# Mutating a nanobody against a bdelloid 14-3-3 protein

The starting design is a 112-residue nanobody that lies against a helical surface of a 14-3-3 domain-containing protein from Bdelloidea.

Target sequence, possibly one domain of the protein: MRNQPNSLIANTNDGIGLGINSKKSTFTVEDHIFRARLAEKALRYEDMLVQMRNVLDLKKKLTADERNLLVVAYKNAVTTRRTAIRHLSVYCKKLDEAKLTQICEQYREEIANELWNLCQELLSNT

Starting nanobody: EVQLVESGGGLVQAGGSLRLSCVASGIDIDLLVMAWYRQPPGNERDWVATIVVGKIKYADSVKGRFTVSRDNAKNTLYLQMNSLEPEDTATYYCWDMIDMIWGQGTLVTVSS

The predicted pose of the binder on its target:
Amino acid sequence: MRNQPNSLIANTNDGIGLGINSKKSTFTVEDHIFRARLAEKALRYEDMLVQMRNVLDLKKKLTADERNLLVVAYKNAVTTRRTAIRHLSVYCKKLDEAKLTQICEQYREEIANELWNLCQELLSNT
Amino acid sequence: EVQLVESGGGLVQAGGSLRLSCVASGIDIDLLVMAWYRQPPGNERDWVATIVVGKIKYADSVKGRFTVSRDNAKNTLYLQMNSLEPEDTATYYCWDMIDMIWGQGTLVTVSS
């Protein structure tokens, strides 16, 4: 059997020094929760939602406090999309070139699809 | 403040139809992000349909029988329920997904 313990230790060249590059599994639930609270304080609700999704990957049941954080993240992410759709609905009507109007309406539809997916996710996880 | 009021429930024979209403105040109905739920007697609330800015998705158990529509002038969502079955017996709720506000519910009873 070929042993590579020195190769693994010496594999700092290929990122073994980054061997815990298992991504989100390096954070505990408590780490994700703390980062979610930081994201909330920073008004970065997309980041907040990412952290809360990671919590859901790590545990089956949320505490009441964790559930509240998840709801806050979803509520803000959904509200942002609804506001964007409202703004684009007004703006698209002001355009006077068919191609620009089509681009505007396609972009609004992309955001509406994001909103739809967020709402389905919210229903699934709450 | 958002408020939702359901109405239109009642007793109907199997195979019959009912139209439920959800009147919204405090928000324009065309920007409402909401769902219809139902709670059969002695059971948990079940999802019926989701309505998000003109897009609608139905639970498989009601697809083809139930239809959501809206009347913007009355700020009202409708749930048209056709081909009703006894298993459709439940209290029906509209639910604002953003503010997490429930209506009071309207009872639908489908007799055999």

Numbering runs sequentially along each chain and follows no antibody scheme. All structures and changes in binding described here are computed, not measured.

In CDR1, binder L31 rests on target R82 and R86, and binder V33 on target V78 and L115. In CDR2, binder V52 fits against target L115, W116 and C119. Binder K55 and K57 also lean on that tryptophan, and K55 makes polar bonds to target E109 and N113. In CDR3, binder M97 meets target C119 and L123, I98 meets target K75, V78 and R82, and M100 meets target V71. Binder Y37, T50 and W95 also gather at target L123.

Each candidate carries binder mutations made on the template, the best design so far.

## T50D

T50D leaves predicted binding about the same. This CDR2 threonine lies against target L123, whereas aspartate hydrogen-bonds to target Q120. The trade of a nonpolar contact for a polar one appears even, and the template keeps T50.

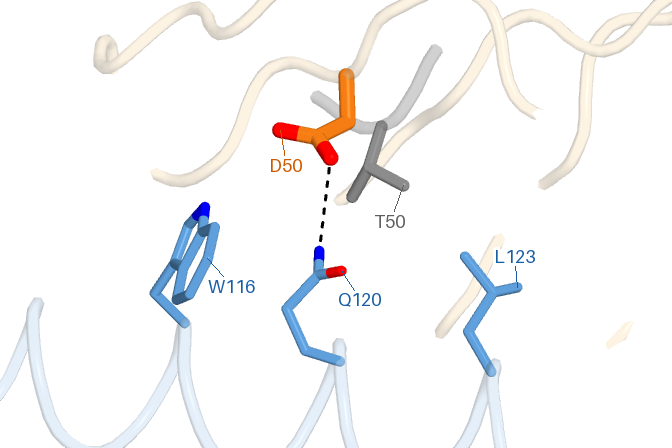
T50D is shown with the old side chain in gray, the new one in orange, and target W116, Q120 and L123 in blue. Only one of the repeated predictions is pictured each time, with dashes for its possible hydrogen bonds; a bond that most other predictions lack is treated as absent in the text.

## V53W

V53W is predicted to be tolerated, with no clear gain. The CDR2 valine only grazes target I85 and L115, while tryptophan spreads over target I85, R108 and A112. The contacts do not explain why the added packing brings no benefit, and V53 stays.

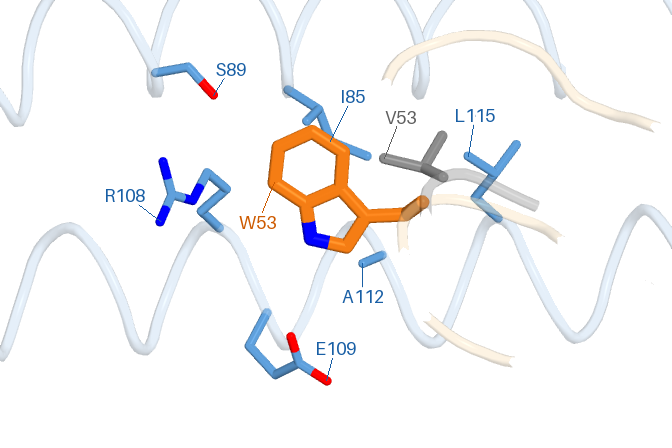
V53W is shown among target I85, S89, R108, E109, A112 and L115.

## M97I

With M97I, predicted binding is stronger, and the candidate becomes the template. This CDR3 position keeps target L123 and exchanges target C119 for L122. Branched isoleucine has less flexibility to lose than methionine, which may suit the pair of leucines. Elsewhere, binder I27 gains contact with target R82, and binder K55 with target A112.

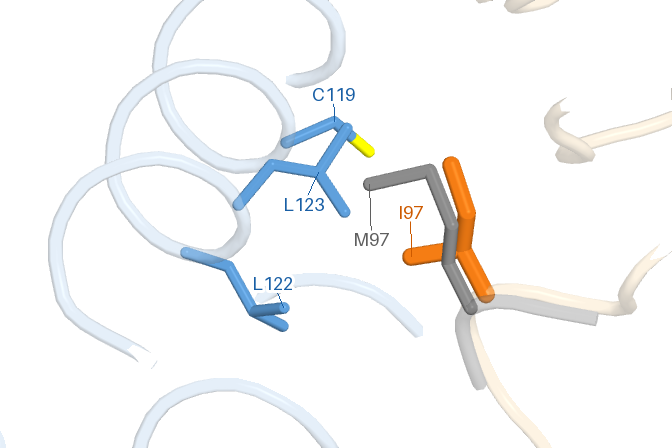
M97I is shown beside target C119, L122 and L123.

## L31M and V52W

Together, L31M and V52W are predicted to be severely damaging. In the template, binder L31 touches target R86, and V52 sits against target L115, W116 and C119. The candidate cannot be placed reliably, so its contacts are unknown. Tryptophan may be too bulky for the valine's site, though the pair does not separate the two effects.

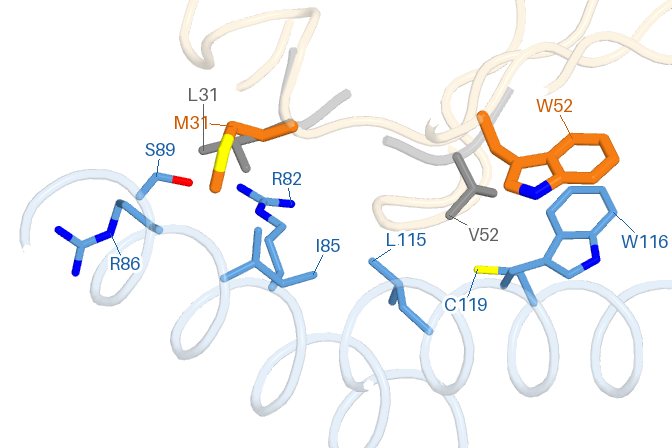
V52W and L31M are shown with target R82, I85, R86, L115, W116 and C119.

## T50H and I98Y

Predicted affinity is far lower with T50H and I98Y. Histidine keeps the contact with target W116 that T50 makes in this template but loses target L123. In CDR3, tyrosine retains target R82 and gives up K75 and V78. The contacts from binder I27 to target R82 and binder K55 to target A112 also go. Either ring may fit poorly where a compact, branched residue sits, and neither is kept.

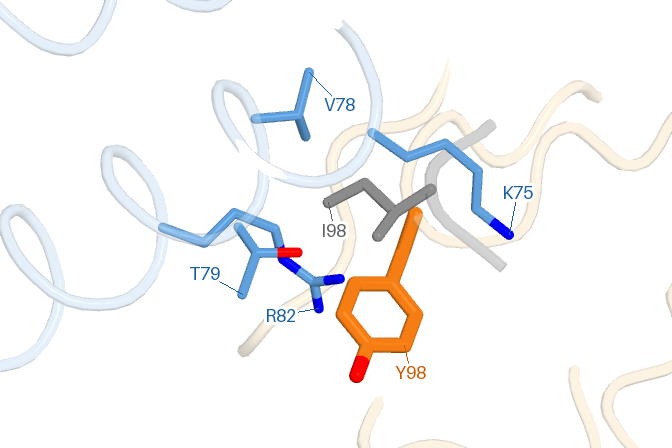
I98Y is shown near target K75, V78, T79 and R82.

## V52L and D99E

The combination of V52L and D99E is computed to be highly unfavorable. Each adds just one carbon, yet no dependable bound arrangement emerges. Binder D99 only brushes target K75, whereas V52 is seated against target L115, W116 and C119. Crowding at position 52 is therefore the likelier cause, although it is not isolated here.

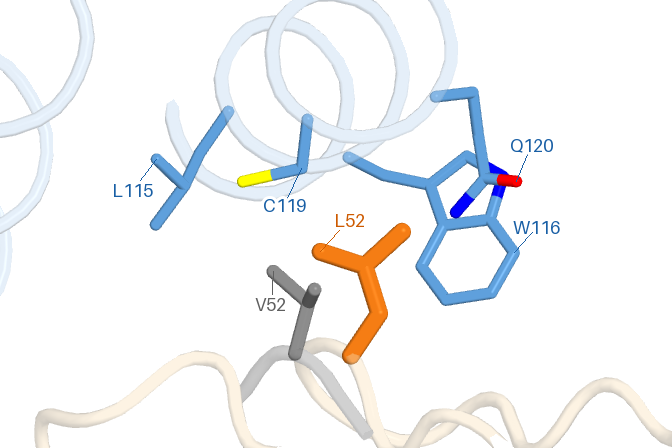
V52L is laid onto the earlier design's pose beside target L115, W116, C119 and Q120.

## L31D and I56F

Pairing L31D with I56F is expected to hurt. Aspartate replaces leucine's packing on target R86 with a salt bridge and adds a backbone hydrogen bond to target R82. In CDR2, phenylalanine loses isoleucine's light touch on target W116. A salt bridge must repay the cost of stripping water from its charges, and this one may not, but either mutation could be responsible.

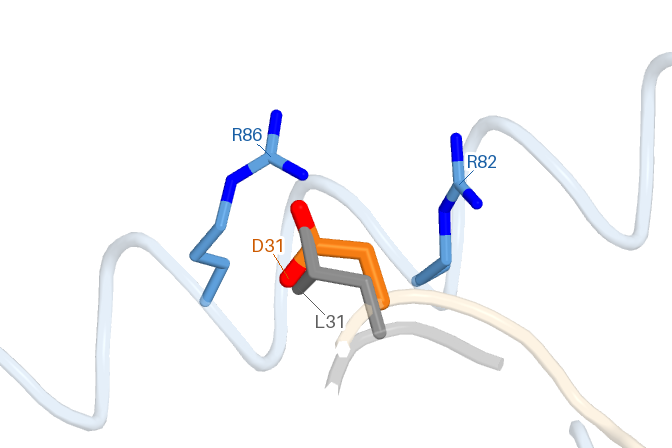
L31D is shown with target R82 and R86, the old binder laid onto the new pose.

## V52M

V52M alone makes predicted binding much weaker. Valine's fit against target L115, W116 and C119 gives way to a complex that cannot be modelled with confidence. All three larger residues tried here accompany the same result, which suggests a tight space suited to a short, branched side chain.

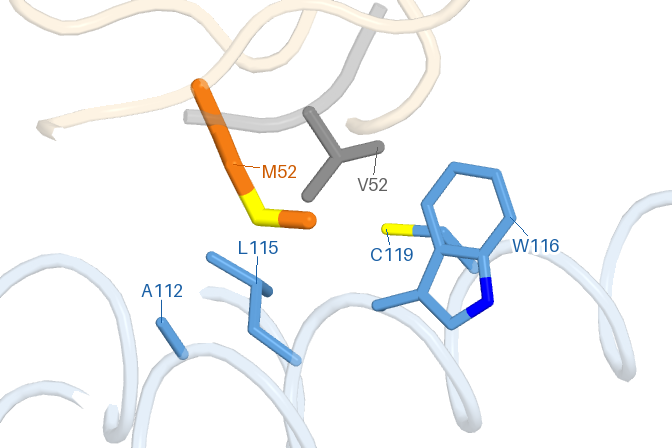
V52M is shown with target A112, L115, W116 and C119.

## K57H

K57H lowers predicted affinity. Both residues lie against target W116, but binder K55 loses target A112 and binder I97 loses target L122. Lysine's flexible, charged chain may suit the aromatic ring better than a short, mostly neutral histidine does, and the template retains it.

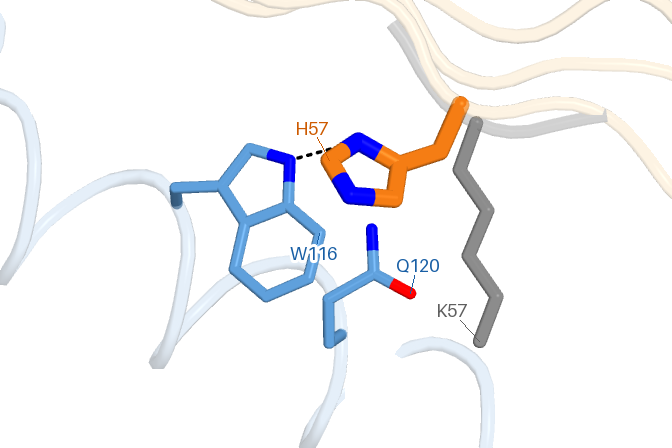
K57H is shown next to target W116 and Q120.

## I27P and L31F

The CDR1 mutations I27P and L31F are computed to be unfavorable. Binder I27 and L31 rest on target R82 and R86 respectively, and neither replacement holds a lasting contact. Binder D30 instead forms salt bridges with both arginines. The loop seems to settle differently, without making up for the lost packing.

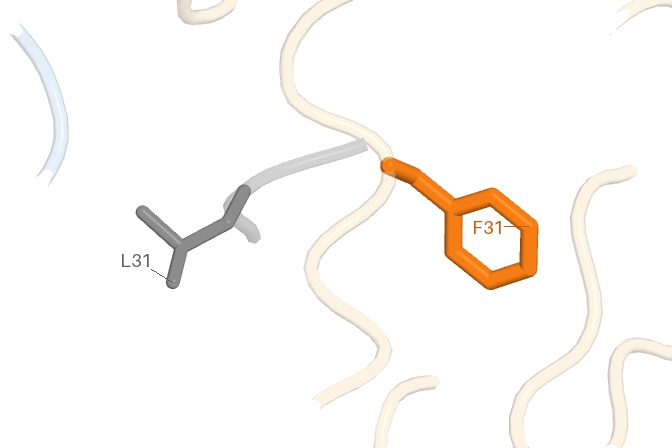
L31F is shown with the old binder laid onto the new pose and no target residue near enough to draw.

## I27V and I98M

Predicted binding is weaker with I27V and I98M. The shorter valine scarcely reaches target R82. Methionine keeps target V78 but trades target K75 and R82 for T79. Both mutations thus reduce packing on the same arginine, a plausible shared cost.

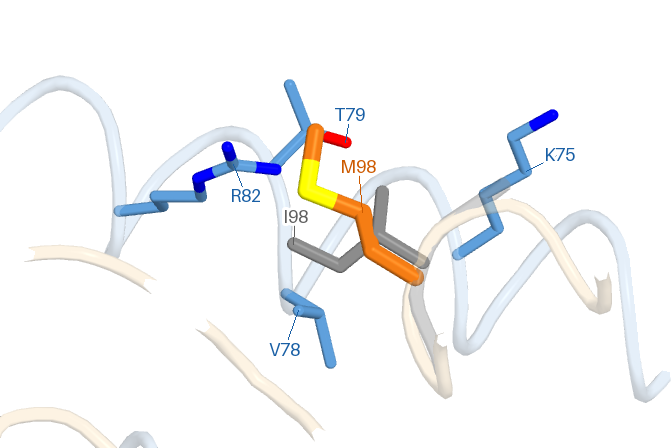
I98M is shown against target K75, V78, T79 and R82.

## I98E

I98E is predicted to be damaging. Glutamate keeps target V78, hydrogen-bonds to target T79 and forms a salt bridge with target R82. However, it drops isoleucine's contact with target K75, and binder K55 loses its salt bridge to target E109. Every replacement tried at position 98 loses target K75, so isoleucine's shape may matter more than a complementary charge.

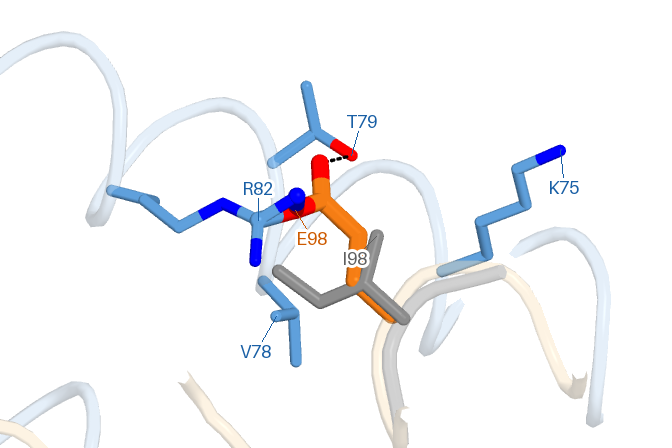
I98E is shown among target K75, V78, T79 and R82.

## V33P and K55R

V33P with K55R is predicted to be advantageous, and both join I97 in the template. Binder V33 has only glancing contacts in the preceding template, whereas proline settles on target V78 and C119. Arginine preserves lysine's links to target E109, N113 and W116, though not A112.

The CDR1 contacts also change. Binder D28 and D30 gain backbone hydrogen bonds to target R82, and D28 pairs with target R86, while binder I27, L31 and I98 each lose a contact with one of these arginines. Proline may shape the loop and arginine may offer better bonding geometry, but the credit belongs to the pair.

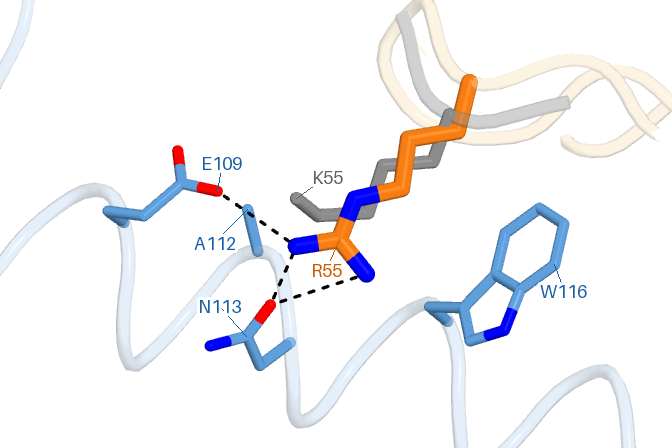
K55R is shown with target E109, A112, N113 and W116.

## P33F and R55G

P33F and R55G together give far lower predicted affinity. No trustworthy placement is found for the candidate. Phenylalanine may overfill proline's site at target V78 and C119, and glycine has no side chain to offer target E109, N113 or W116. Either could account for the loss.

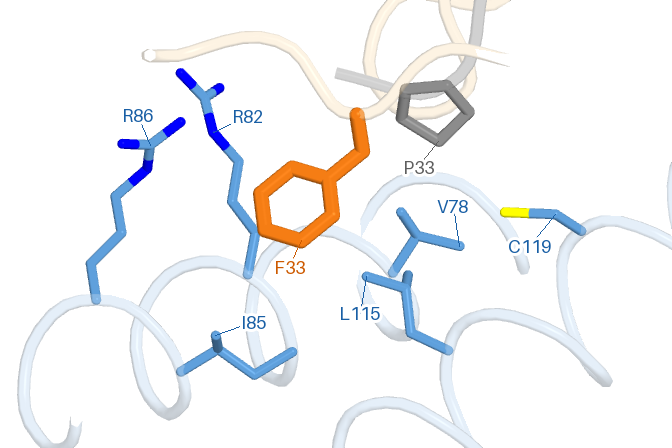
P33F is shown with target V78, R82, I85, R86, L115 and C119.

## R55K and I97M

Restoring two starting residues through R55K and I97M weakens predicted binding. Lysine keeps target N113 and W116 but here lacks arginine's salt bridge to target E109. Methionine adds target C119 to isoleucine's contact with L123. Since binder P33 is still present, proline alone does not match the template, and R55 and I97 stay.

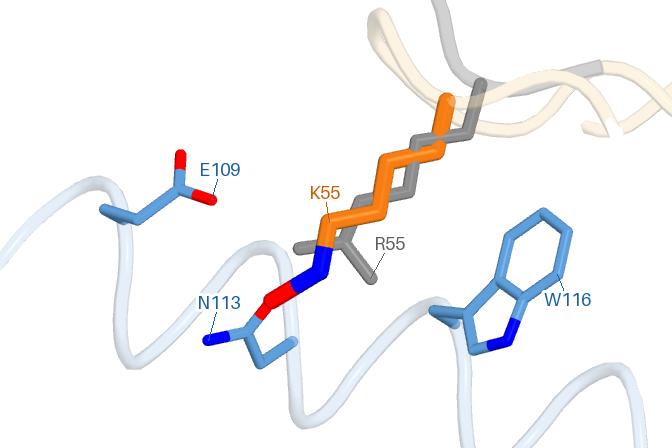
R55K is shown beside target E109, N113 and W116.

## L31M

On its own, L31M is expected to hurt. Leucine now lies against target R82 and I85, with a backbone hydrogen bond to R82. Methionine also reaches target R86 but lacks that bond. Binder V53 loses target A112 and binder I98 loses target K75, suggesting that the longer chain shifts how the nanobody sits.

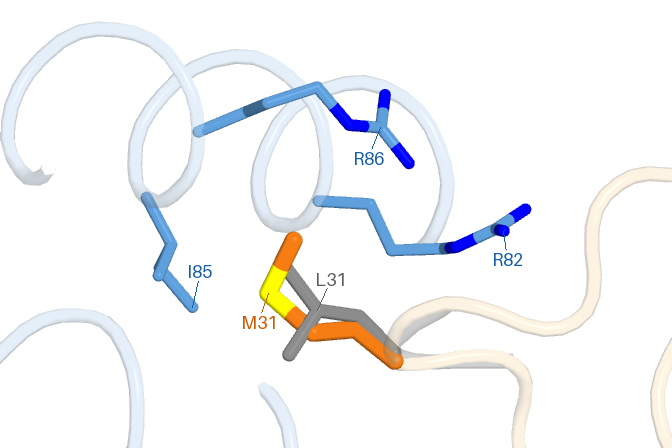
L31M is shown near target R82, I85 and R86.

## M100R

M100R raises predicted affinity and enters the template. At this CDR3 position, arginine keeps methionine's contact with target V71 and adds a hydrogen bond to target T126. Its hydrocarbon stem probably does methionine's job while its polar tip reaches a new partner.

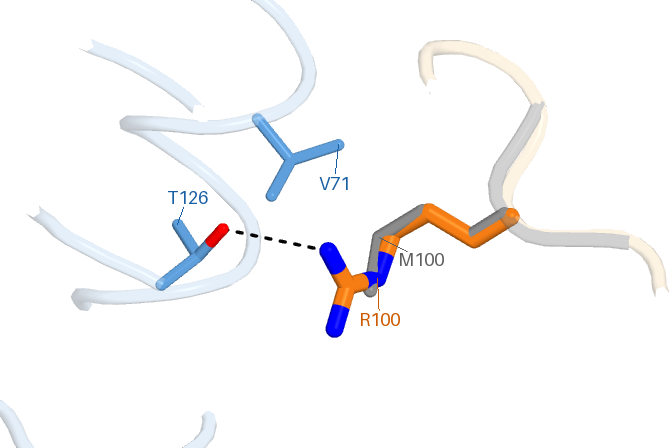
M100R is shown with target V71 and T126.

## The resulting design

The best design carries V33P, K55R, M97I and M100R. Its predicted binding is much stronger than that of the starting nanobody, and its interface is modelled with confidence.

Final sequence: EVQLVESGGGLVQAGGSLRLSCVASGIDIDLLPMAWYRQPPGNERDWVATIVVGRIKYADSVKGRFTVSRDNAKNTLYLQMNSLEPEDTATYYCWDIIDRIWGQGTLVTVSS

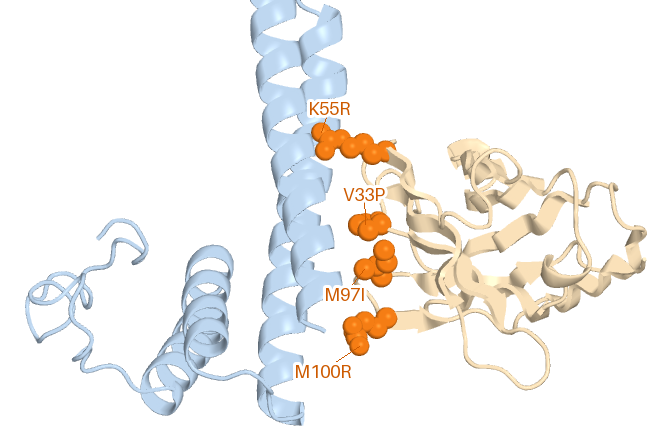
The final complex is shown with the target in pale blue, the binder in pale orange and the mutated side chains as orange spheres.

## What this target wants from a binder

The predictions favor compact nonpolar side chains against the target's helices: binder P33 on target V78 and C119, V52 on target L115, W116 and C119, I97 on target L123, and I98 on target K75 and V78.

Around these, they favor long, positively charged residues that can also pack. Binder R55 links target E109, N113 and W116, binder K57 lies on W116, and binder R100 spans target V71 and T126. In CDR1, binder L31 rests on target R82 and I85, while acidic D28 and D30 pair with target R86.

The computed results argue against enlarging binder V52 above all, and also against the replacements tried for L31, K57 and I98. No candidate with a new aromatic ring improves predicted binding, and a new salt bridge is no assurance of a gain when existing contacts are lost.